A lysine on a helix of the bacterial molybdopterin synthase sulfur carrier subunit stood out in this binding site, because both chains of an antibody Fv reached it. All structures and changes in binding described here were computed, and none was measured.

Target sequence: MQIQVHFYSYFKDLTGCTDTIETLTDGSTIDTLLKQLIERFPKLGGMQNSTLIAVGVEYQGRSYVLKAGDQVSLFPPVQGG

Starting antibody: VH: QITLKESGPTLVKPTQTLTLTCTVSGFSLTDAAVNWIRQPPGKALEWLGVIFYDGYTYYNAAFMSRLTITKDNSKNQVVLTMNNMDPVDTATYYCARDWPYASPFGLDYWGQGTLVTVSS VL: DIQMTQSPSSLSASVGDRVTITCKASQDVRYILAWYQQKPGKAPKLLIYDASTRHTGVPDRFSGSGYGTDFTFTISSLQPEDIATYFCQQDFSLPYTFGQGTKLEIK

In silico complex, binder last:
């Protein structure tokens, strides 16, 4: 299945692109997607524990099971302050 | 020629607010991030925070309650504001460029620095 | 936060010597590590990024290596103009953090 991924804010700097299309085995989770993205874009790994992830318009956890055609957005963390 | 230059007061009294301006030339603030770093005399470099091209900021947690970084892209200026200054905040303050599109992800250009002394 | 620890904190060497400085990260930073040179009274200057890539205009005698947590910076043949303090920095994870520095002197 193919998943469209959007990089927001400074994540565009870490990857050098605004979006990518990832091919995953059917039934893959967001966690699997993140591991694949970090393999391609190693600098994403440093922020993985604080990355906010949305599918469509809703934030989702790493155990969320992806569906073909899902659009996944990665946002940098929000600091207090 | 790519340059950054820090400007502002060199002497601040305890409890006052420090405001420093980093003026950049040779690149656009819409294309790069600017970091603030300080160095107490004879001590290590201490990272304060960053403002990215889209205005996203990230601060060192130790300073987050009293630190603000803003910018004006049209004036080529990045502004550091630090409230409630204390003598331990005496340091040379630097701004430095982070240029992600050219890879390196290092701080490739630094200002000359400005020494800020905090004393009564 | 990822802590960076340099060794040694200072050293003296003769012109022509091979100089080695190490940097240890408290967590895996992959290859995403930089080395800076700071001469007295001056701002730091980027020498090495991504653990081993020399920045533009940096002489061949400066090199870096390592991956993960253990990194090495080497000057293959020390020159008089290399008197400086050297810092490592991880730029893998925010907040970015620096090593405490290594002061290099010529005997």
């Amino acid at each position: 299945m193919q998943i469209q991924v959007h990089f927001y804010s400074y994540f565009k700097d870490l990857t050098g692109c605004t979006d990518t299309i990832e091919t995953l085995t059917d039934g893959s989770t967001i966690d699997t997607l993140l591991k694949q993205l970090i393999e391609r874009f190693p600098k994403l790994g440093g922020m993985q524990n604080s990355t906010l992830i949305a599918v469509g318009v809703e934030y989702q956890g790493r155990s969320y099971v992806l569906k073909a055609g899902d659009q996944v957005s990665l946002f940098p963390p929000v600091q207090g302050g | 020629q790519i340059t950054l230059k820090e400007s502002g007061p060199t002497l601040v009294k305890p409890t006052q607010t420090l405001t420093l301006t980093c003026t950049v030339s040779g690149f656009s603030l819409t294309d790069a991030a600017v970091n603030w770093i300080r160095q107490p005399p004879g001590k290590a470099l201490e990272w304060l925070g960053v403002i990215f091209y889209d205005g996203y900021t990230y601060y060192n947690a130790a300073f987050m309650s009293r630190l603000t970084i803003t910018k004006d892209n049209s004036k080529n200026q990045v502004v550091l504001t630090m409230n409630n200054m204390d003598p331990v905040d005496t340091a040379t303050y630097y701004c430095a460029r982070d240029w992600p599109y050219a890879s390196p992800f290092g701080l490739d250009y630094w200002g000359q620095g400005t020494l800020v002394t905090v004393s009564s | 936060d990822i802590q960076m620890t340099q060794s040694p904190s200072s050293l003296s060497a003769s012109v022509g010597d091979r100089v080695t400085i190490t940097c240890k990260a408290s967590q895996d930073v992959r290859y995403i590590l930089a080395w800076y040179q700071q001469k007295p009274g001056k701002a730091p200057k980027l020498l090495i990024y991504d653990a081993s890539t020399r920045h533009t205009g940096v002489p061949d005698r400066f090199s870096g290596s390592g991956y993960g947590t253990d990194f090495t910076f080497t000057i293959s043949s020390l020159q008089p103009e290399d008197i400086a303090t050297y810092f490592c920095q991880q730029d893998f994870s925010l907040p970015y953090t620096f090593g405490q520095g290594t002061k290099l002197e010529i005997k």

HC and LC mark heavy- and light-chain residues, numbered sequentially along each chain; residues without a prefix belong to the target. At the start, that lysine, K43, formed a salt bridge with LC D50 and touched LC I32 and HC F105. CDR-H2 covered S9, Y10 and D13 and extended to Q79, while CDR-L3 lay along G45, G46 and M47.

The HC D54R variant's engagement with the target likely intensified greatly. In CDR-H2, aspartate had hydrogen-bonded to S9, whereas arginine lay against K12 and D13 and bonded to D13 through its backbone. HC F52 and HC Y53 also gained contacts with D13, while HC Y56 left P76 and P77. Replacing a negative charge with a positive one near acidic D13 plausibly favored this rearrangement. The variant became the current lead.

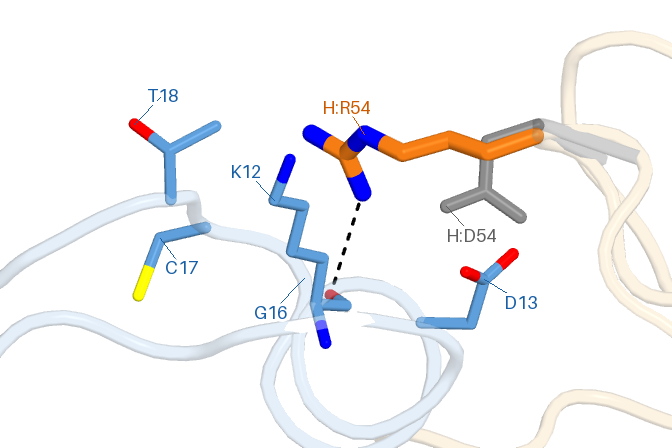
HC D54R near K12 and D13, with the old side chain in gray laid onto the new pose, the new one in orange and target residues in blue. In every panel, a dashed line is a polar contact in that particular model; a bond that most other predictions lack is treated as absent in the text.

In the LC F92Y variant, the predicted interaction with the target was preserved. The CDR-L3 ring still rested on G45 and G46, and tyrosine added hydrogen bonds to their backbone. Such bonds may only repay the cost of taking polar groups out of water. The swap was not kept.

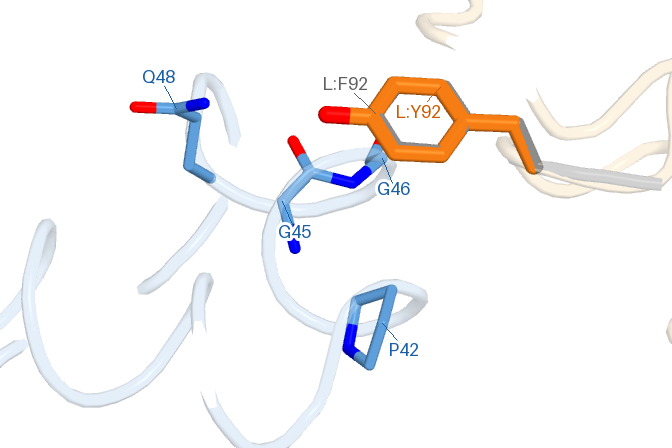
LC F92Y with target residues P42, G45, G46 and Q48.

Predicted affinity following LC L94K turned out far lower. Leucine in CDR-L3 had nestled against Y10 and M47, an aromatic and a nonpolar side chain that probably made poor surroundings for a charge. The lysine variant could not be placed reliably on the target, so its contacts were unknown. Leucine stayed.

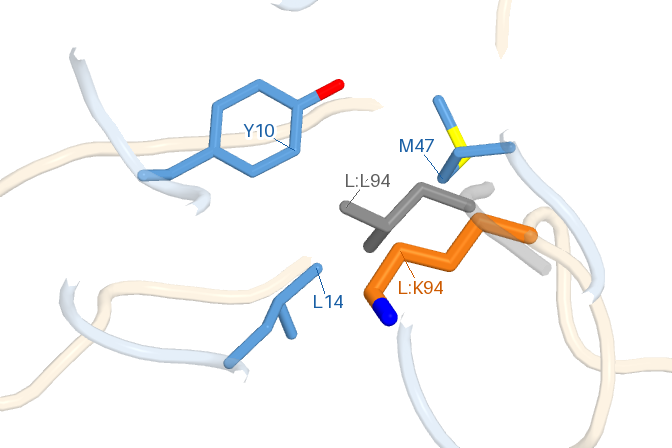
LC L94K with Y10, L14 and M47.

When LC D91W was introduced into the current lead, modelled binding declined. In the lead, this CDR-L3 aspartate held K43 by a salt bridge and a backbone hydrogen bond, but tryptophan only grazed it. HC P100 gained a backbone bond to K43 while LC I32 lost touch with it, suggesting that the large ring disturbed the lysine's surroundings. The swap was dropped.

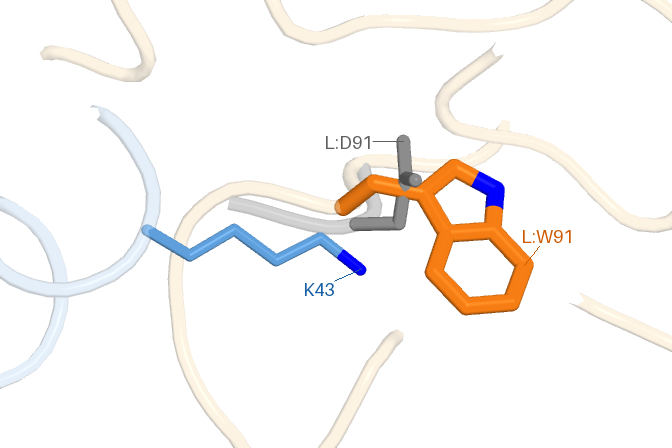
LC D91W beside K43.

With HC P100H and HC Y101E together, engagement with the target likely faded. In CDR-H3, proline had brushed D13, L14 and K43, and tyrosine had covered L14, T15 and G16. Neither replacement kept a stable contact. Although HC P104 reached K43, both HC F105 and LC I32 lost it. Poorer packing was a plausible cause, but neither swap could be blamed alone, and neither was kept.

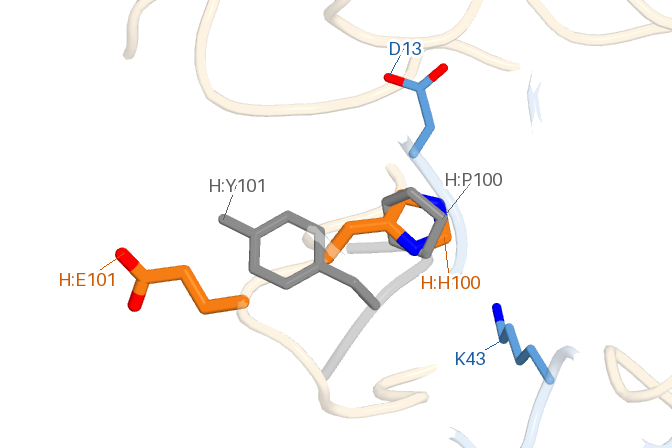
HC P100H and HC Y101E with D13 and K43, the old binder laid onto the new pose.

In the LC D91Y variant, the computed interaction was greatly weakened. The aspartate that had paired with K43 was gone, and no trustworthy pose emerged to show what tyrosine did instead. Taken with the tryptophan result, this suggested that bulky aromatic rings fitted poorly here. The current lead stood.

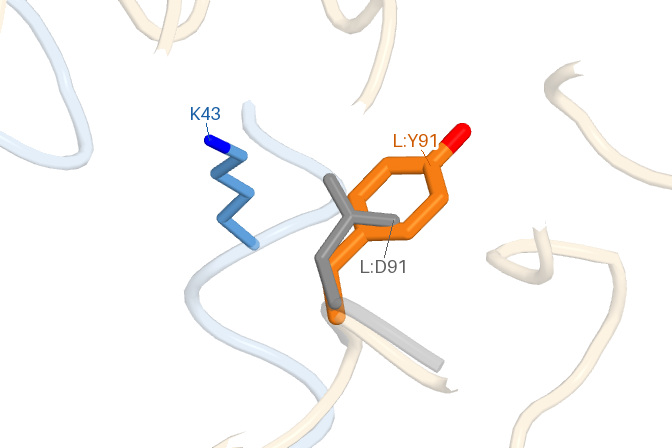
LC D91Y beside K43.

Expected affinity following HC Y56R turned out much lower. Arginine touched S9 and Y10 just as the CDR-H2 tyrosine had, although nearby HC Y53 lost its backbone hydrogen bond to D13. The contacts explained so large a drop only in part. A rigid ring may have supported the loop better than a flexible, charged chain, and tyrosine was retained.

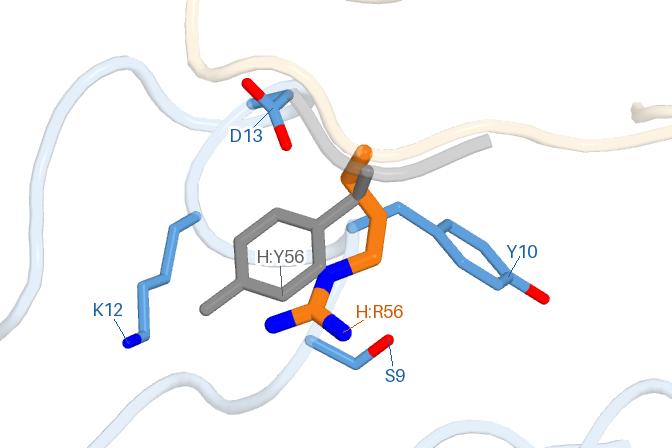
HC Y56R with S9, Y10, K12 and D13.

When LC Y31L entered the current lead, predicted binding declined sharply. The CDR-L1 tyrosine had only skimmed P42, and leucine made no lasting contact. The losses spread further: HC F105 left P42, LC I32 left K43, and LC D91 lost its backbone bond to K43. Tyrosine, which stayed, may therefore have served mainly to position its neighbors.

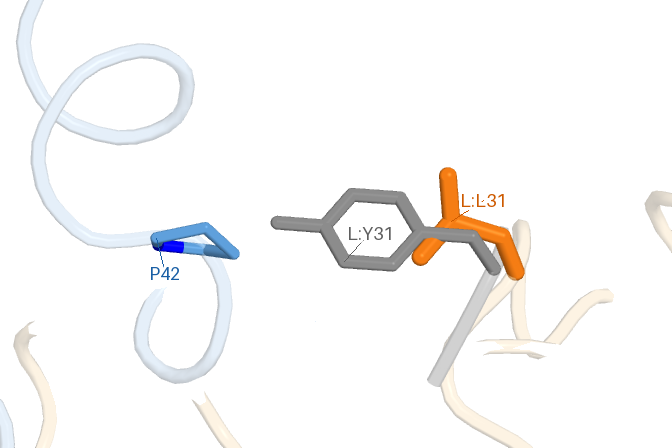
LC Y31L near P42.

The LC D91I variant's engagement with the target likely remained steady. Isoleucine gave up the salt bridge to K43 but kept the backbone hydrogen bond, which tryptophan had lost. The charge at this position thus appeared dispensable, provided the side chain fitted. The current lead was unchanged.

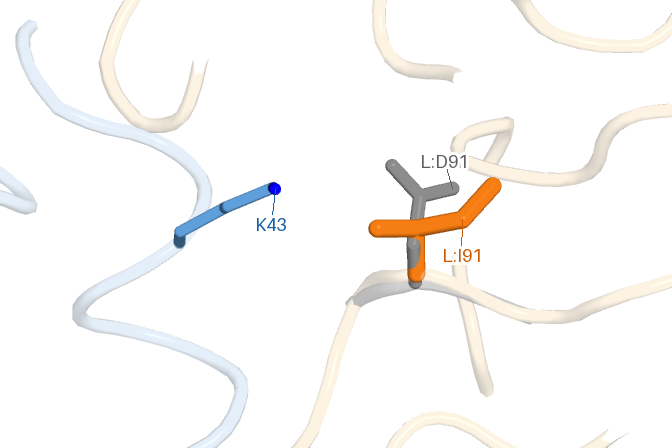
LC D91I beside K43.

In the HC Y58F variant, the modelled interaction was maintained. Either CDR-H2 ring sat against Y10 and Q79, implying that the hydroxyl contributed little to that contact. The swap was not carried forward.

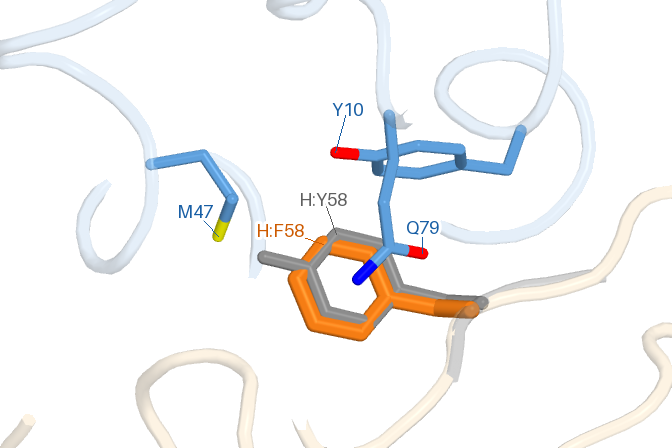
HC Y58F with Y10, M47 and Q79.

Computed affinity following LC S93Y came out lower. Serine in CDR-L3 had touched G46 and hydrogen-bonded to its backbone. Tyrosine kept the touch but lost the bond, and LC D91 gained packing against K43. Glycine leaves its backbone accessible, and a short polar side chain probably matched that close approach better. Serine remained.

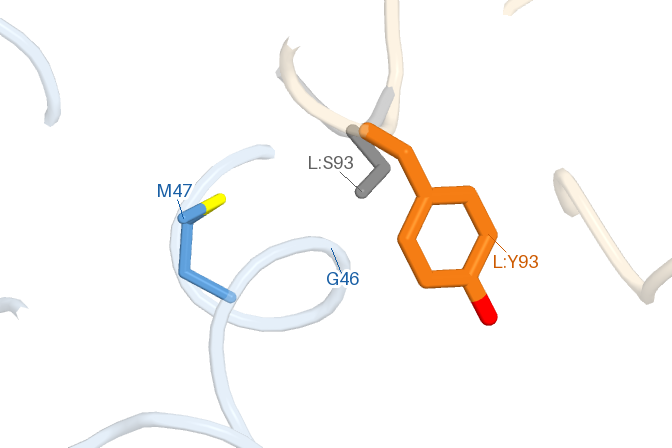
LC S93Y with G46 and M47.

When HC F52Y was introduced into the current lead, binding was predicted to decline. Both CDR-H2 rings contacted Y10, D13 and L14, while elsewhere LC R30 lost a salt bridge with E39. The local contacts offered no clear explanation, though burying a hydroxyl near L14 could have been costly. Phenylalanine was kept.

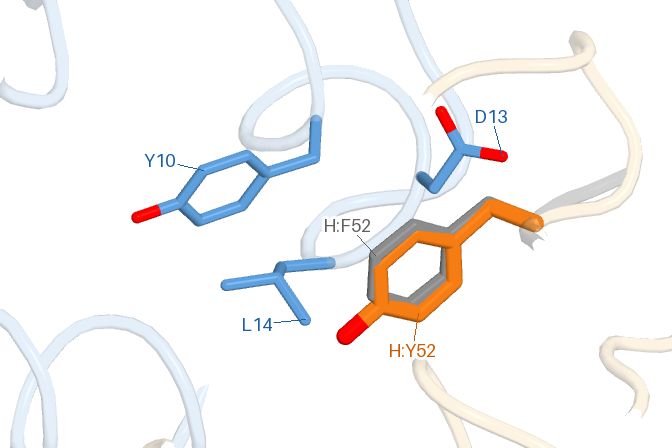
HC F52Y with Y10, D13 and L14.

With HC Y53H and LC D91S together, engagement with the target likely intensified. Histidine in CDR-H2 retained tyrosine's packing and backbone bond with D13 and added a side-chain hydrogen bond to it. Serine in CDR-L3, like isoleucine, held the backbone bond to K43 without the salt bridge. Elsewhere, HC Y101 slipped off L14. The added bond to D13 may have helped, but neither swap was tested alone. Both passed into the current lead.

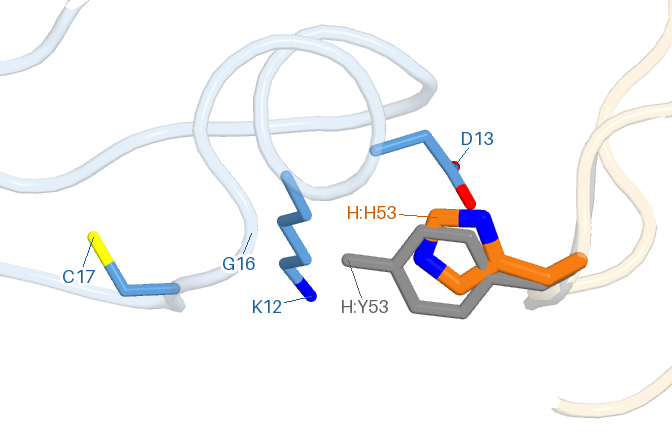
HC Y53H with K12, D13, G16 and C17.

In the HC F105V variant, the predicted interaction was severely weakened. The CDR-H3 phenylalanine had lain across P42 and K43, whereas valine scarcely reached K43. A proline ring and the hydrocarbon stem of a lysine offer nonpolar surface, which valine was probably too short to cover. The swap was set aside.

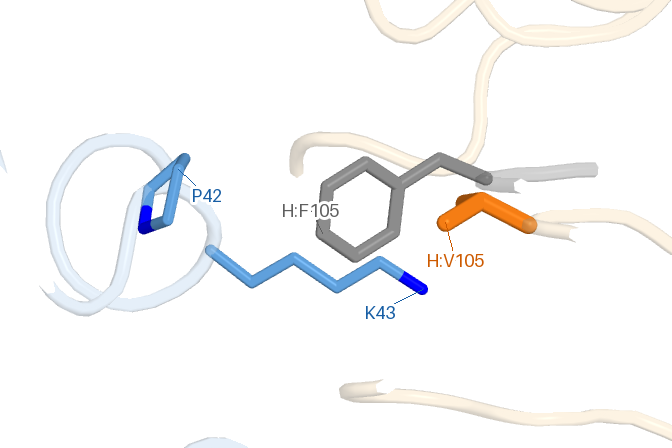
HC F105V with P42 and K43.

Modelled affinity following HC H53P turned out higher. Proline stayed against D13 but lost histidine's hydrogen bonds, having neither a polar side chain nor a backbone NH. In exchange, HC R54 gained a salt bridge with D13 and a hydrogen bond to the K12 backbone, and HC P100 settled against D13. Proline may have shaped CDR-H2 so that the neighboring arginine was better placed. This variant became the current lead.

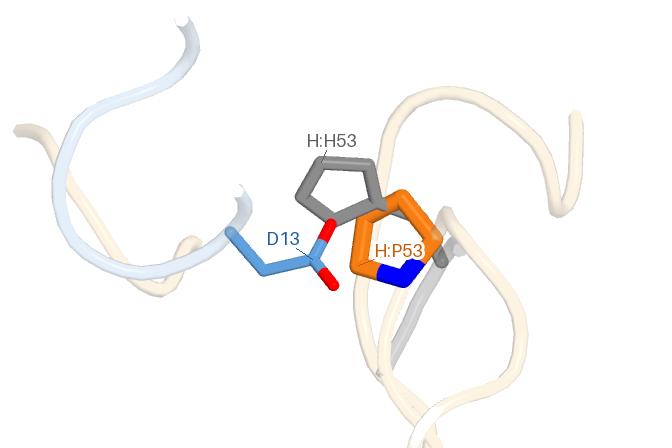
HC H53P beside D13.

The best design overall carried HC P53, HC R54 and LC S91. It was predicted to bind far better than the start, and its interface was modelled with confidence.

Final antibody: VH: QITLKESGPTLVKPTQTLTLTCTVSGFSLTDAAVNWIRQPPGKALEWLGVIFPRGYTYYNAAFMSRLTITKDNSKNQVVLTMNNMDPVDTATYYCARDWPYASPFGLDYWGQGTLVTVSS VL: DIQMTQSPSSLSASVGDRVTITCKASQDVRYILAWYQQKPGKAPKLLIYDASTRHTGVPDRFSGSGYGTDFTFTISSLQPEDIATYFCQQSFSLPYTFGQGTKLEIK

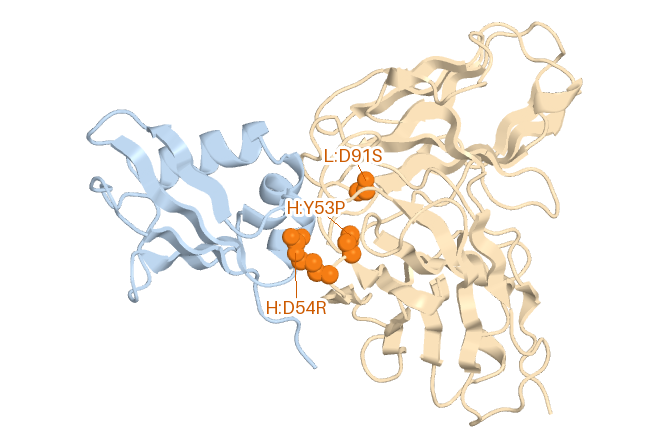
The whole final complex, with the target in pale blue, the binder in pale orange and side chains that differ from the start as orange spheres.

Around K12 and D13, the predictions favored arginine at HC 54 with proline beside it at HC 53. Around Y10, they favored nonpolar and aromatic packing: phenylalanine at HC 52, tyrosine at HC 56, either of those rings at HC 58 and leucine at LC 94. The backbone at G45 and G46 suited phenylalanine or tyrosine at LC 92 and a small hydrogen-bonding serine at LC 93.

At P42 and K43, the models preferred a large ring at HC 105, apparently supported by tyrosine at LC 31. LC 91 accepted several nonaromatic side chains that preserved its backbone bond, and in the final design HC D98 supplied the salt bridge to K43. The predictions argued against lysine at LC 94, arginine at HC 56, bulky rings at LC 91 or LC 93, a hydroxyl on the HC 52 ring, smaller aliphatic residues at HC 105 or LC 31, and the joint replacement of HC P100 and HC Y101 by histidine and glutamate.